# Minibinder variants against the Cd(II)/Pb(II)-responsive transcriptional regulator

The target is the Cd(II)/Pb(II)-responsive transcriptional regulator from Burkholderiales.

Target sequence: MKIGELAEVAGTAVETIHFYEREKLLPSAATAENNYRVYSTDHIDQLAFIRCCRSLNMTLDEVRSLLSLRESSAKDCAEVNALLDTHIEHVTHRIQELNALLTELQTIRASCSAPKALSECGVLSRLETGSTTSSASTRPQRHIDGAH

Starting binder sequence: GWEYVMRESEALYQQLLALNAVTPQMVARQEELLAQQRELAKNAPSGLEKYYYEQAMEAMYAVLERMKRGDVSESMKAAFRRLLALR

In silico complex, binder last:
Amino acid sequence: MKIGELAEVAGTAVETIHFYEREKLLPSAATAENNYRVYSTDHIDQLAFIRCCRSLNMTLDEVRSLLSLRESSAKDCAEVNALLDTHIEHVTHRIQELNALLTELQTIRASCSAPKALSECGVLSRLETGSTTSSASTRPQRHIDGAH
Amino acid sequence: GWEYVMRESEALYQQLLALNAVTPQMVARQEELLAQQRELAKNAPSGLEKYYYEQAMEAMYAVLERMKRGDVSESMKAAFRRLLALR
Repeated sequence: MKIGELAEVAGTAVETIHFYEREKLLPSAATAENNYRVYSTDHIDQLAFIRCCRSLNMTLDEVRSLLSLRESSAKDCAEVNALLDTHIEHVTHRIQELNALLTELQTIRASCSAPKALSECGVLSRLETGSTTSSASTRPQRHIDGAH
Repeated sequence: GWEYVMRESEALYQQLLALNAVTPQMVARQEELLAQQRELAKNAPSGLEKYYYEQAMEAMYAVLERMKRGDVSESMKAAFRRLLALR
């Protein structure tokens, strides 16, 4: 099948399919004599697997490792379980970081327990003494934990 | 780092809007930024940060492919906005 048909059947944008090929998560399609690429039902199955793993926030390297294990006819689940345990540990560490951030924000908020004039605002006072930036944009898992 | 890549990506978007065209220099710049983002993802301190840096790589690659086609449509602008939303 052509790339457009694969994208439609797999529910995956053409650019995303090309990205996975470039990142070596998806085997390169065979090239027909007219220089267009030919994809198979194996590509559909592999795209579904990749999307599932990515929806769990797995890295491209983790997905490659799982694809390799899936293809190797592995004898037991030990290597798969070890990889998943490592991923769970990464998520656990991030939850701990978010909990620390939450605690910090709650402490700042508690510095002003009732509505007051802006000149008496404990929240602004703490932010002014503790930081040069006033915006607290909490985008989930932006690239970098905010520079402190 | 990340802030630099995102700032330069926004500058490239503003250049696209001002010119309403894609120049070879813009394509080369996008390729440079994508390479830098790949290094950021490779060197990310945690798996979760690495995942989010990879999301930016995917968005940047989608922009690059459209640039190579000379695309200046609303679809191209939407691809850029999706990239910049990751800031």

All structures and binding outcomes here are computed predictions, not measurements.

## Binder helix 3 and its surroundings

The first variant combines E3D, E49D and E58D. In the starting binder, Glu3 makes no lasting contact, Glu49 grazes target His143, and Glu58 hydrogen-bonds to target Thr16 while resting against Phe19. The predicted effect on binding is strongly detrimental. The binder can no longer be placed reliably, so contacts cannot say which shortened side chain is responsible.

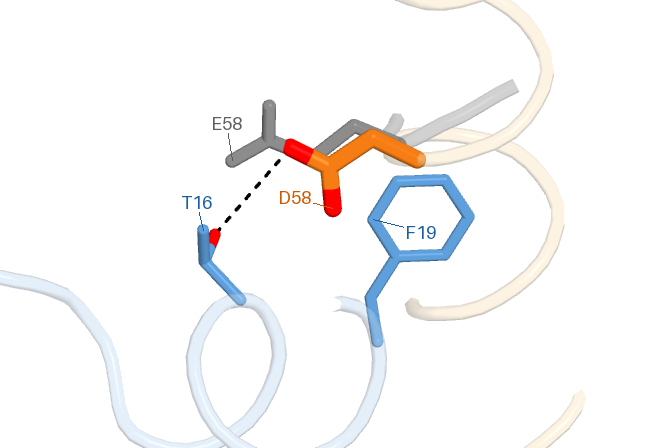
E58D beside target Thr16 and Phe19, with the old side chain in gray, the new one in orange and target residues in blue. Here and below, any dashes link polar atoms that lie close in one sampled model; the text follows the consensus of the predictions, so the two can differ.

Next is A85R, at a binder helix 4 position with no persistent target contact. Here, predicted binding stays about where it was. The arginine finds no steady partner either, which probably explains the indifference, and the starting design remains the incumbent.

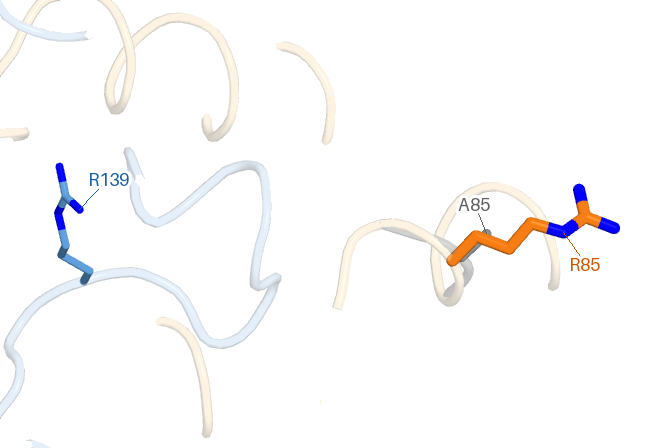
A85R, shown with target Arg139.

Y51N comes paired with R87K. Binder Tyr51 lies against target Arg54 and Asn57 and hydrogen-bonds to the Arg54 backbone, while binder Arg87 only brushes target Arg142. This variant shows poorer predicted binding. Asn51 still touches Asn57 and bonds to the target Met58 backbone, but it loses Arg54, and Lys87 has no steady partner. Position 51 is the likelier cause, given how little Arg87 touches.

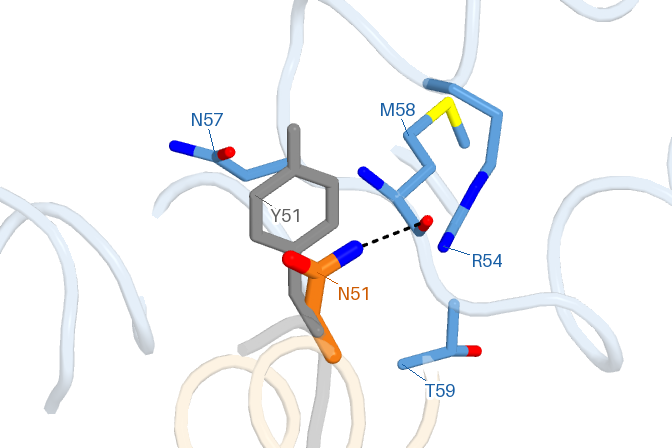
Y51N among target Arg54, Asn57, Met58 and Thr59.

Another variant carries R38V, L48K and E58L. Binder Arg38, on helix 2, forms a salt bridge with target Glu23 near the like-charged Arg22. Leu48 contacts target Asn57 and Arg94, and Glu58 meets Thr16 and Phe19. Under these mutations, interaction with the target is expected to be heavily disfavored. No dependable bound arrangement emerges. Removing polar interactions and putting a lysine near Arg94 could both contribute.

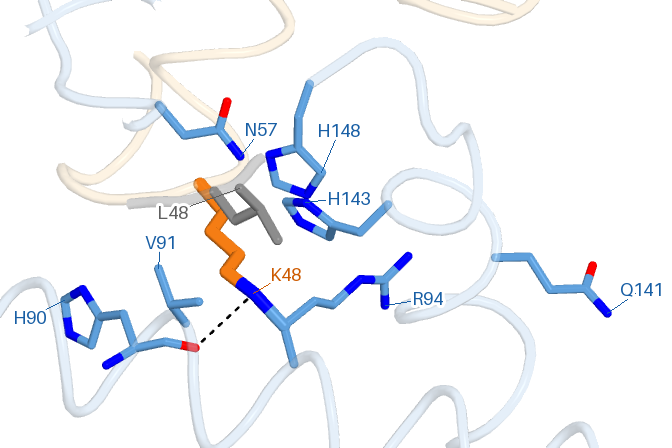
L48K with nearby target residues, including Asn57, His90, Val91 and Arg94.

## Along the target helix from Glu15 to Glu23

A62V enlarges a binder alanine that sits against target Glu15. For this binder, the mutation is predicted to help binding, and the variant becomes the incumbent. Val62 still touches Glu15, but the binder shifts. Its Gln55 gains a hydrogen bond to target Arg54, while Lys50 loses its salt bridge to target Asp61 and Glu65 lets go of target His18. The branched side chain may fill the space better, or the benefit may come from the repositioning.

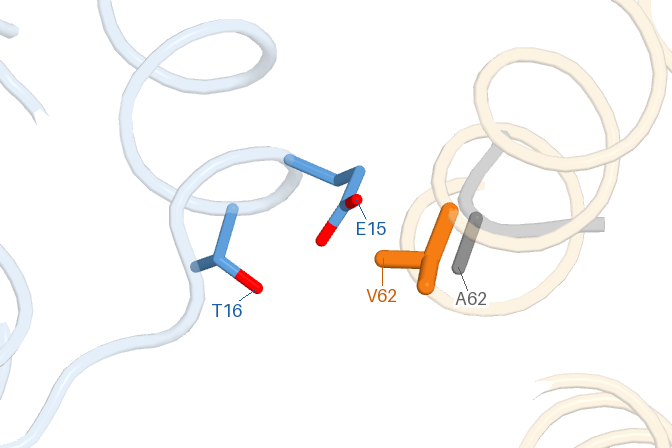
A62V next to target Glu15 and Thr16.

With Val62 in place, the next mutations are Y61L and L86I. Binder Tyr61 lies across target His18, Phe19 and Arg22, whereas Leu86 hardly reaches target His143. Their computed effect on binding is severely detrimental, leaving no well-defined complex. I suspect Y61L, since leucine lacks the broad, flat face that suits aromatic and arginine neighbors, but the mutations are not tested separately.

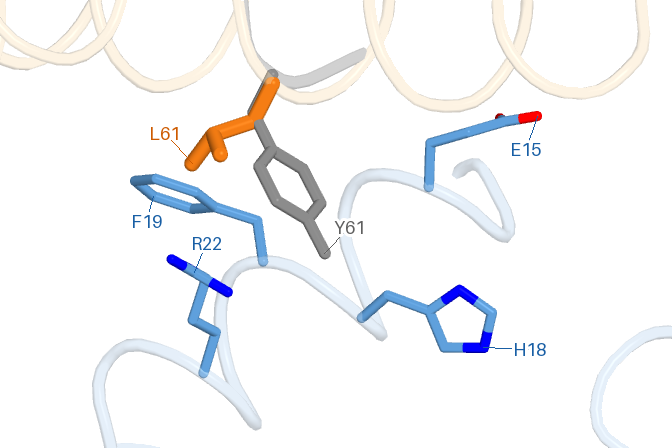
Y61L overlaid on the earlier design's pose, with target Glu15, His18, Phe19 and Arg22.

R38Q, Y51L and Y61S together alter the binder's salt bridge to target Glu23, its tyrosine at target Arg54 and Asn57, and its tyrosine over target Phe19. When it comes to this combination, predicted binding gets much worse. In a shifted pose, Gln38 touches Phe19 and bonds to Arg22, Leu51 retains only Asn57, and Ser61 bonds to Thr16. Binder Glu58 gains target Tyr20 and Arg54 but leaves Phe19. The new interactions apparently cannot replace the old, and the missing Tyr61 ring is again a suspect.

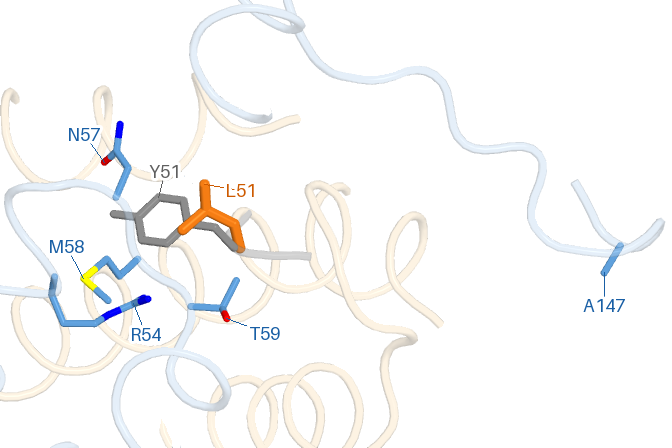
Y51L with target Arg54, Asn57, Met58, Thr59 and Ala147.

## The target's tail and the patch around Arg54

W2F trims a tryptophan on binder helix 1 that just skims target Pro140 in the incumbent. The variant shows essentially unchanged predicted binding and is not kept. Phe2 settles against Pro140, and a shift brings binder Glu49 onto target Thr138. These contacts with the target's tail seem to add little.

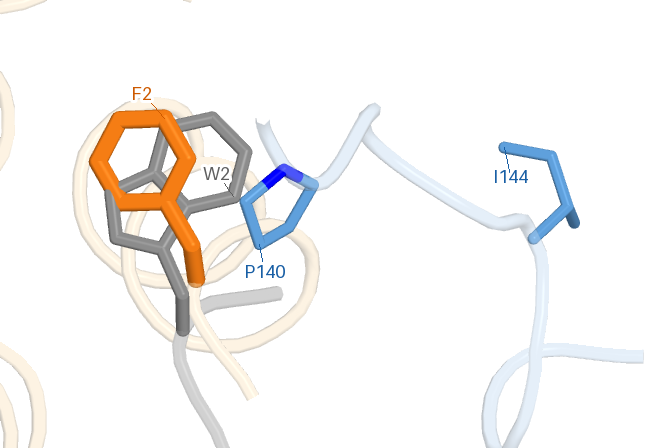
W2F near target Pro140 and Ile144.

E54W replaces binder Glu54, which forms a salt bridge with target Arg54, touches Thr59 and Leu60, and hydrogen-bonds to the Leu60 backbone. Under this mutation, the modelled interaction is strongly disfavored, and the binder's placement becomes uncertain. Tryptophan is bulky and cannot supply the carboxylate's charge or accept hydrogen bonds as it does, so both size and chemistry probably count.

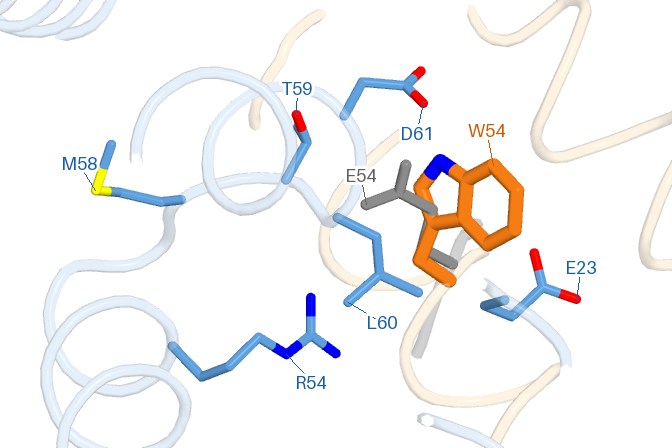
E54W with target residues including Arg54, Thr59, Leu60 and Asp61.

Y51F and Q55D come next. Binder Tyr51 currently both leans on and hydrogen-bonds to target Arg54 and Asn57, and Gln55 also bonds to Arg54. The pair helps predicted binding, so both mutations join Val62 in the incumbent. Phe51 keeps the packing without the hydrogen bonds, and Asp55 forms a salt bridge with Arg54. Binder Glu58 and Tyr61 also add packing against target Thr16 and Glu15, respectively. Extra negative charge beside the arginine is a plausible explanation.

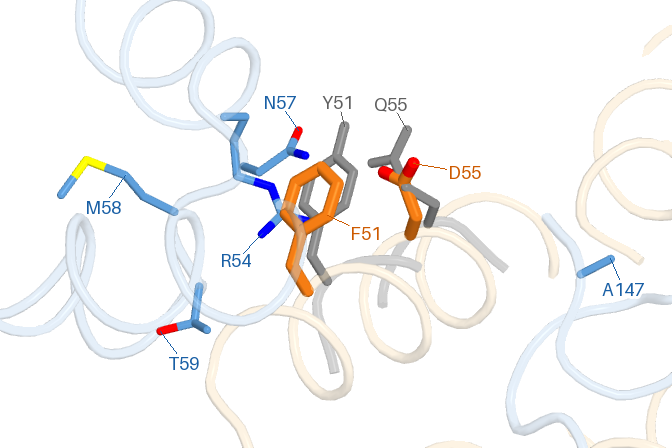
Y51F and Q55D with target Arg54, Asn57, Met58, Thr59 and Ala147.

The following variant has L48E, E54D and D55L. Binder Leu48 rests on target Arg94, while Glu54 and Asp55 both pair with target Arg54. The effect on modelled binding is detrimental. Glu48 gains a salt bridge to Arg94 but sits near the like-charged target Glu97. Asp54 holds on to target Leu60, yet neither it nor Leu55 bridges to Arg54, which pairs with binder Glu58 as the pose shifts. Losing the original charge pairs likely outweighs these gains.

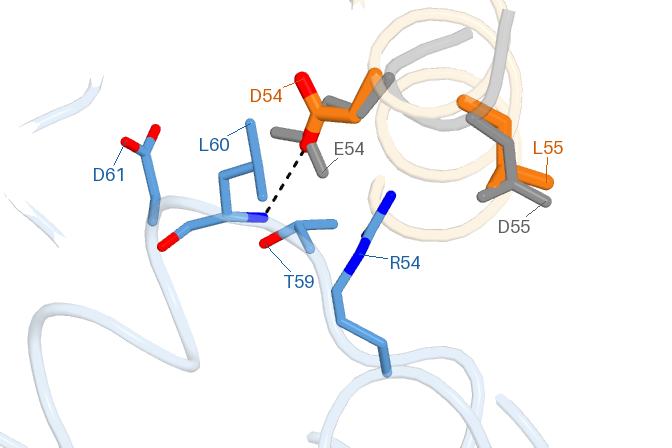
E54D and D55L with target Arg54, Thr59, Leu60 and Asp61.

## The target's Asn57 loop and neighboring surfaces

F51Q on its own removes the binder ring lying against target Arg54 and Asn57. With this change, predicted binding gets far worse. The binder moves, and Gln51 touches target Asn57, Met58 and Thr59 but not Arg54. It appears to give up the ring's packing without earning hydrogen bonds in return.

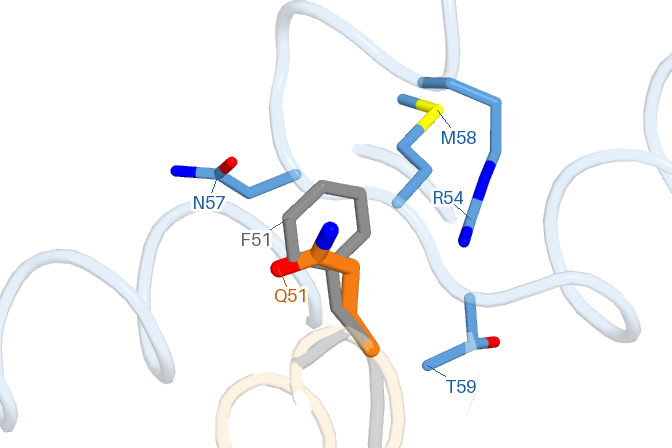
F51Q beside target Arg54, Asn57, Met58 and Thr59.

F51D swaps the same ring for a short acid. This variant shows poorer predicted binding, though the drop is smaller. Asp51 forms a salt bridge with target Arg54, hydrogen-bonds to Asn57 and His143, and lies along the loop. Binder Tyr52 gains contacts with the target's tail, while Tyr61 loses Glu15. The contacts do not readily explain the decline, although stripping water from a carboxylate may be costly here.

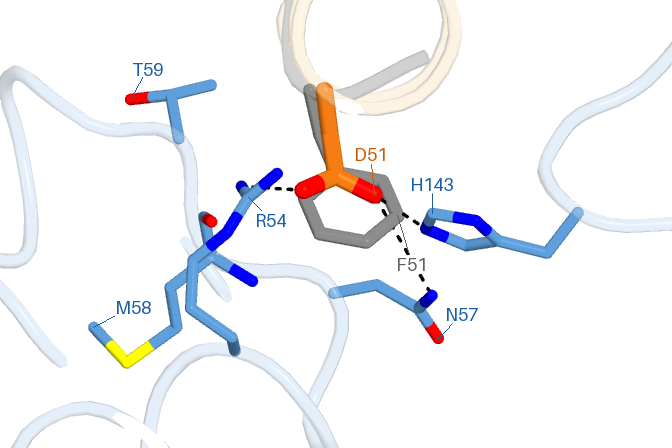
F51D with target Arg54, Asn57, Met58, Thr59 and His143.

F51Y returns the hydroxyl to the ring at target Arg54 and Asn57. Under this mutation, interaction is expected to be about unaffected, so Phe51 stays. Tyr51 recovers its hydrogen bonds while binder Asp55 loses its salt bridge, possibly an even trade. The tie suggests that Q55D drives the earlier gain, though the salt bridge alone cannot explain it.

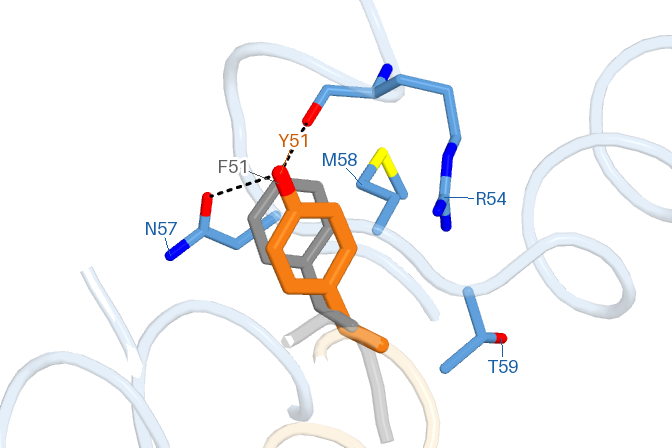
F51Y facing target Arg54, Asn57, Met58 and Thr59.

R38S and E58D shorten the binder residues that meet target Glu23 and the Thr16/Phe19 surface, respectively. For this binder, the pair hinders predicted binding. Ser38 has no lasting contact, Asp58 keeps the glutamate's partners, and binder Tyr61 slips off Glu15. The lost salt bridge to Glu23 is a likely cause, but Asp58 also appears in the first variant and cannot be cleared.

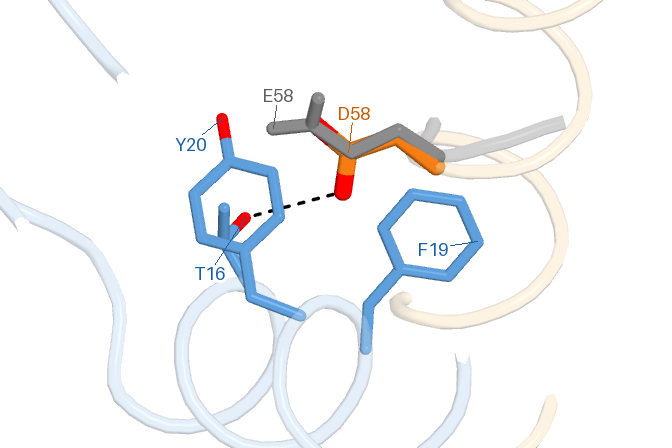
E58D with target Thr16, Phe19 and Tyr20.

G47A, F51S and Y52H cluster at the start of binder helix 3. Gly47 lightly touches target Thr59 and His90, Phe51 lies against Arg54 and Asn57, and Tyr52 grazes Asn57. Their predicted effect on binding is favorable, and all three are kept. In an adjusted pose, Ala47 meets target His90 and His52 meets target Ala147. Ser51 hydrogen-bonds to target Arg54 and to the backbones of Asn57 and Met58, while touching Thr59. A small, neutral hydroxyl may fit close enough to the loop to compensate for the ring, and alanine may steady the helix, but no mutation can take sole credit.

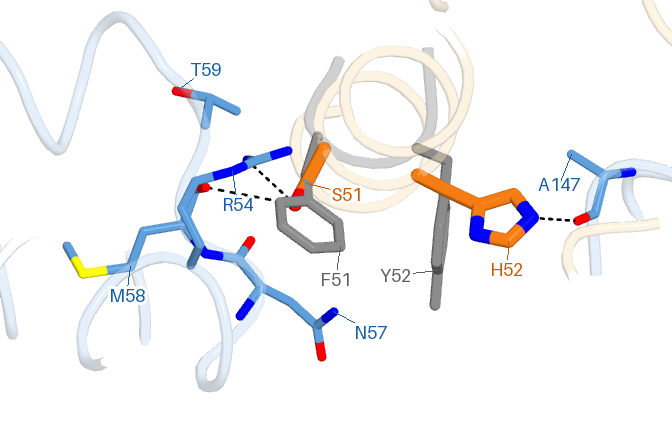
F51S and Y52H with target Arg54, Asn57, Met58, Thr59 and Ala147.

## The interface as a whole

The best design carries G47A, Y51S, Y52H, Q55D and A62V relative to the start. It is predicted to bind far better, with a confidently modelled interface.

Final binder sequence: GWEYVMRESEALYQQLLALNAVTPQMVARQEELLAQQRELAKNAPSALEKSHYEDAMEAMYVVLERMKRGDVSESMKAAFRRLLALR

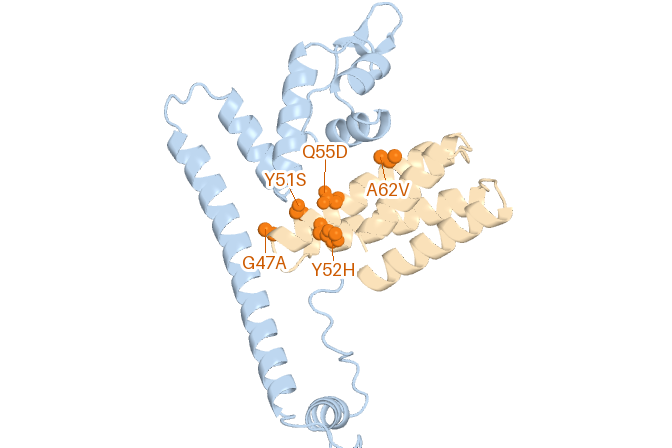
The final complex, with the target in pale blue, the binder in pale orange and side chains that differ from the start as orange spheres.

The predictions favor an interface carried by binder helix 3, with acids facing target Arg54: Glu54, which also bonds to the Leu60 backbone, and Asp55. Against the target's Glu15 helix, they favor valine over alanine at binder position 62. Combined mutations also support keeping aromatic Tyr61, the longer acid Glu58 and positive Arg38. Binder Arg66 and Arg69 pair with target Glu15 but are untested.

Binder position 51 accepts an aromatic ring, or serine when accompanied by Ala47 and His52. Polarity alone is not enough there, since glutamine and aspartate both lower predicted binding and asparagine probably does too. The predictions also argue against tryptophan at 54 and against removing the ring at 61, while the mutations tried at peripheral positions 2 and 85 offer little.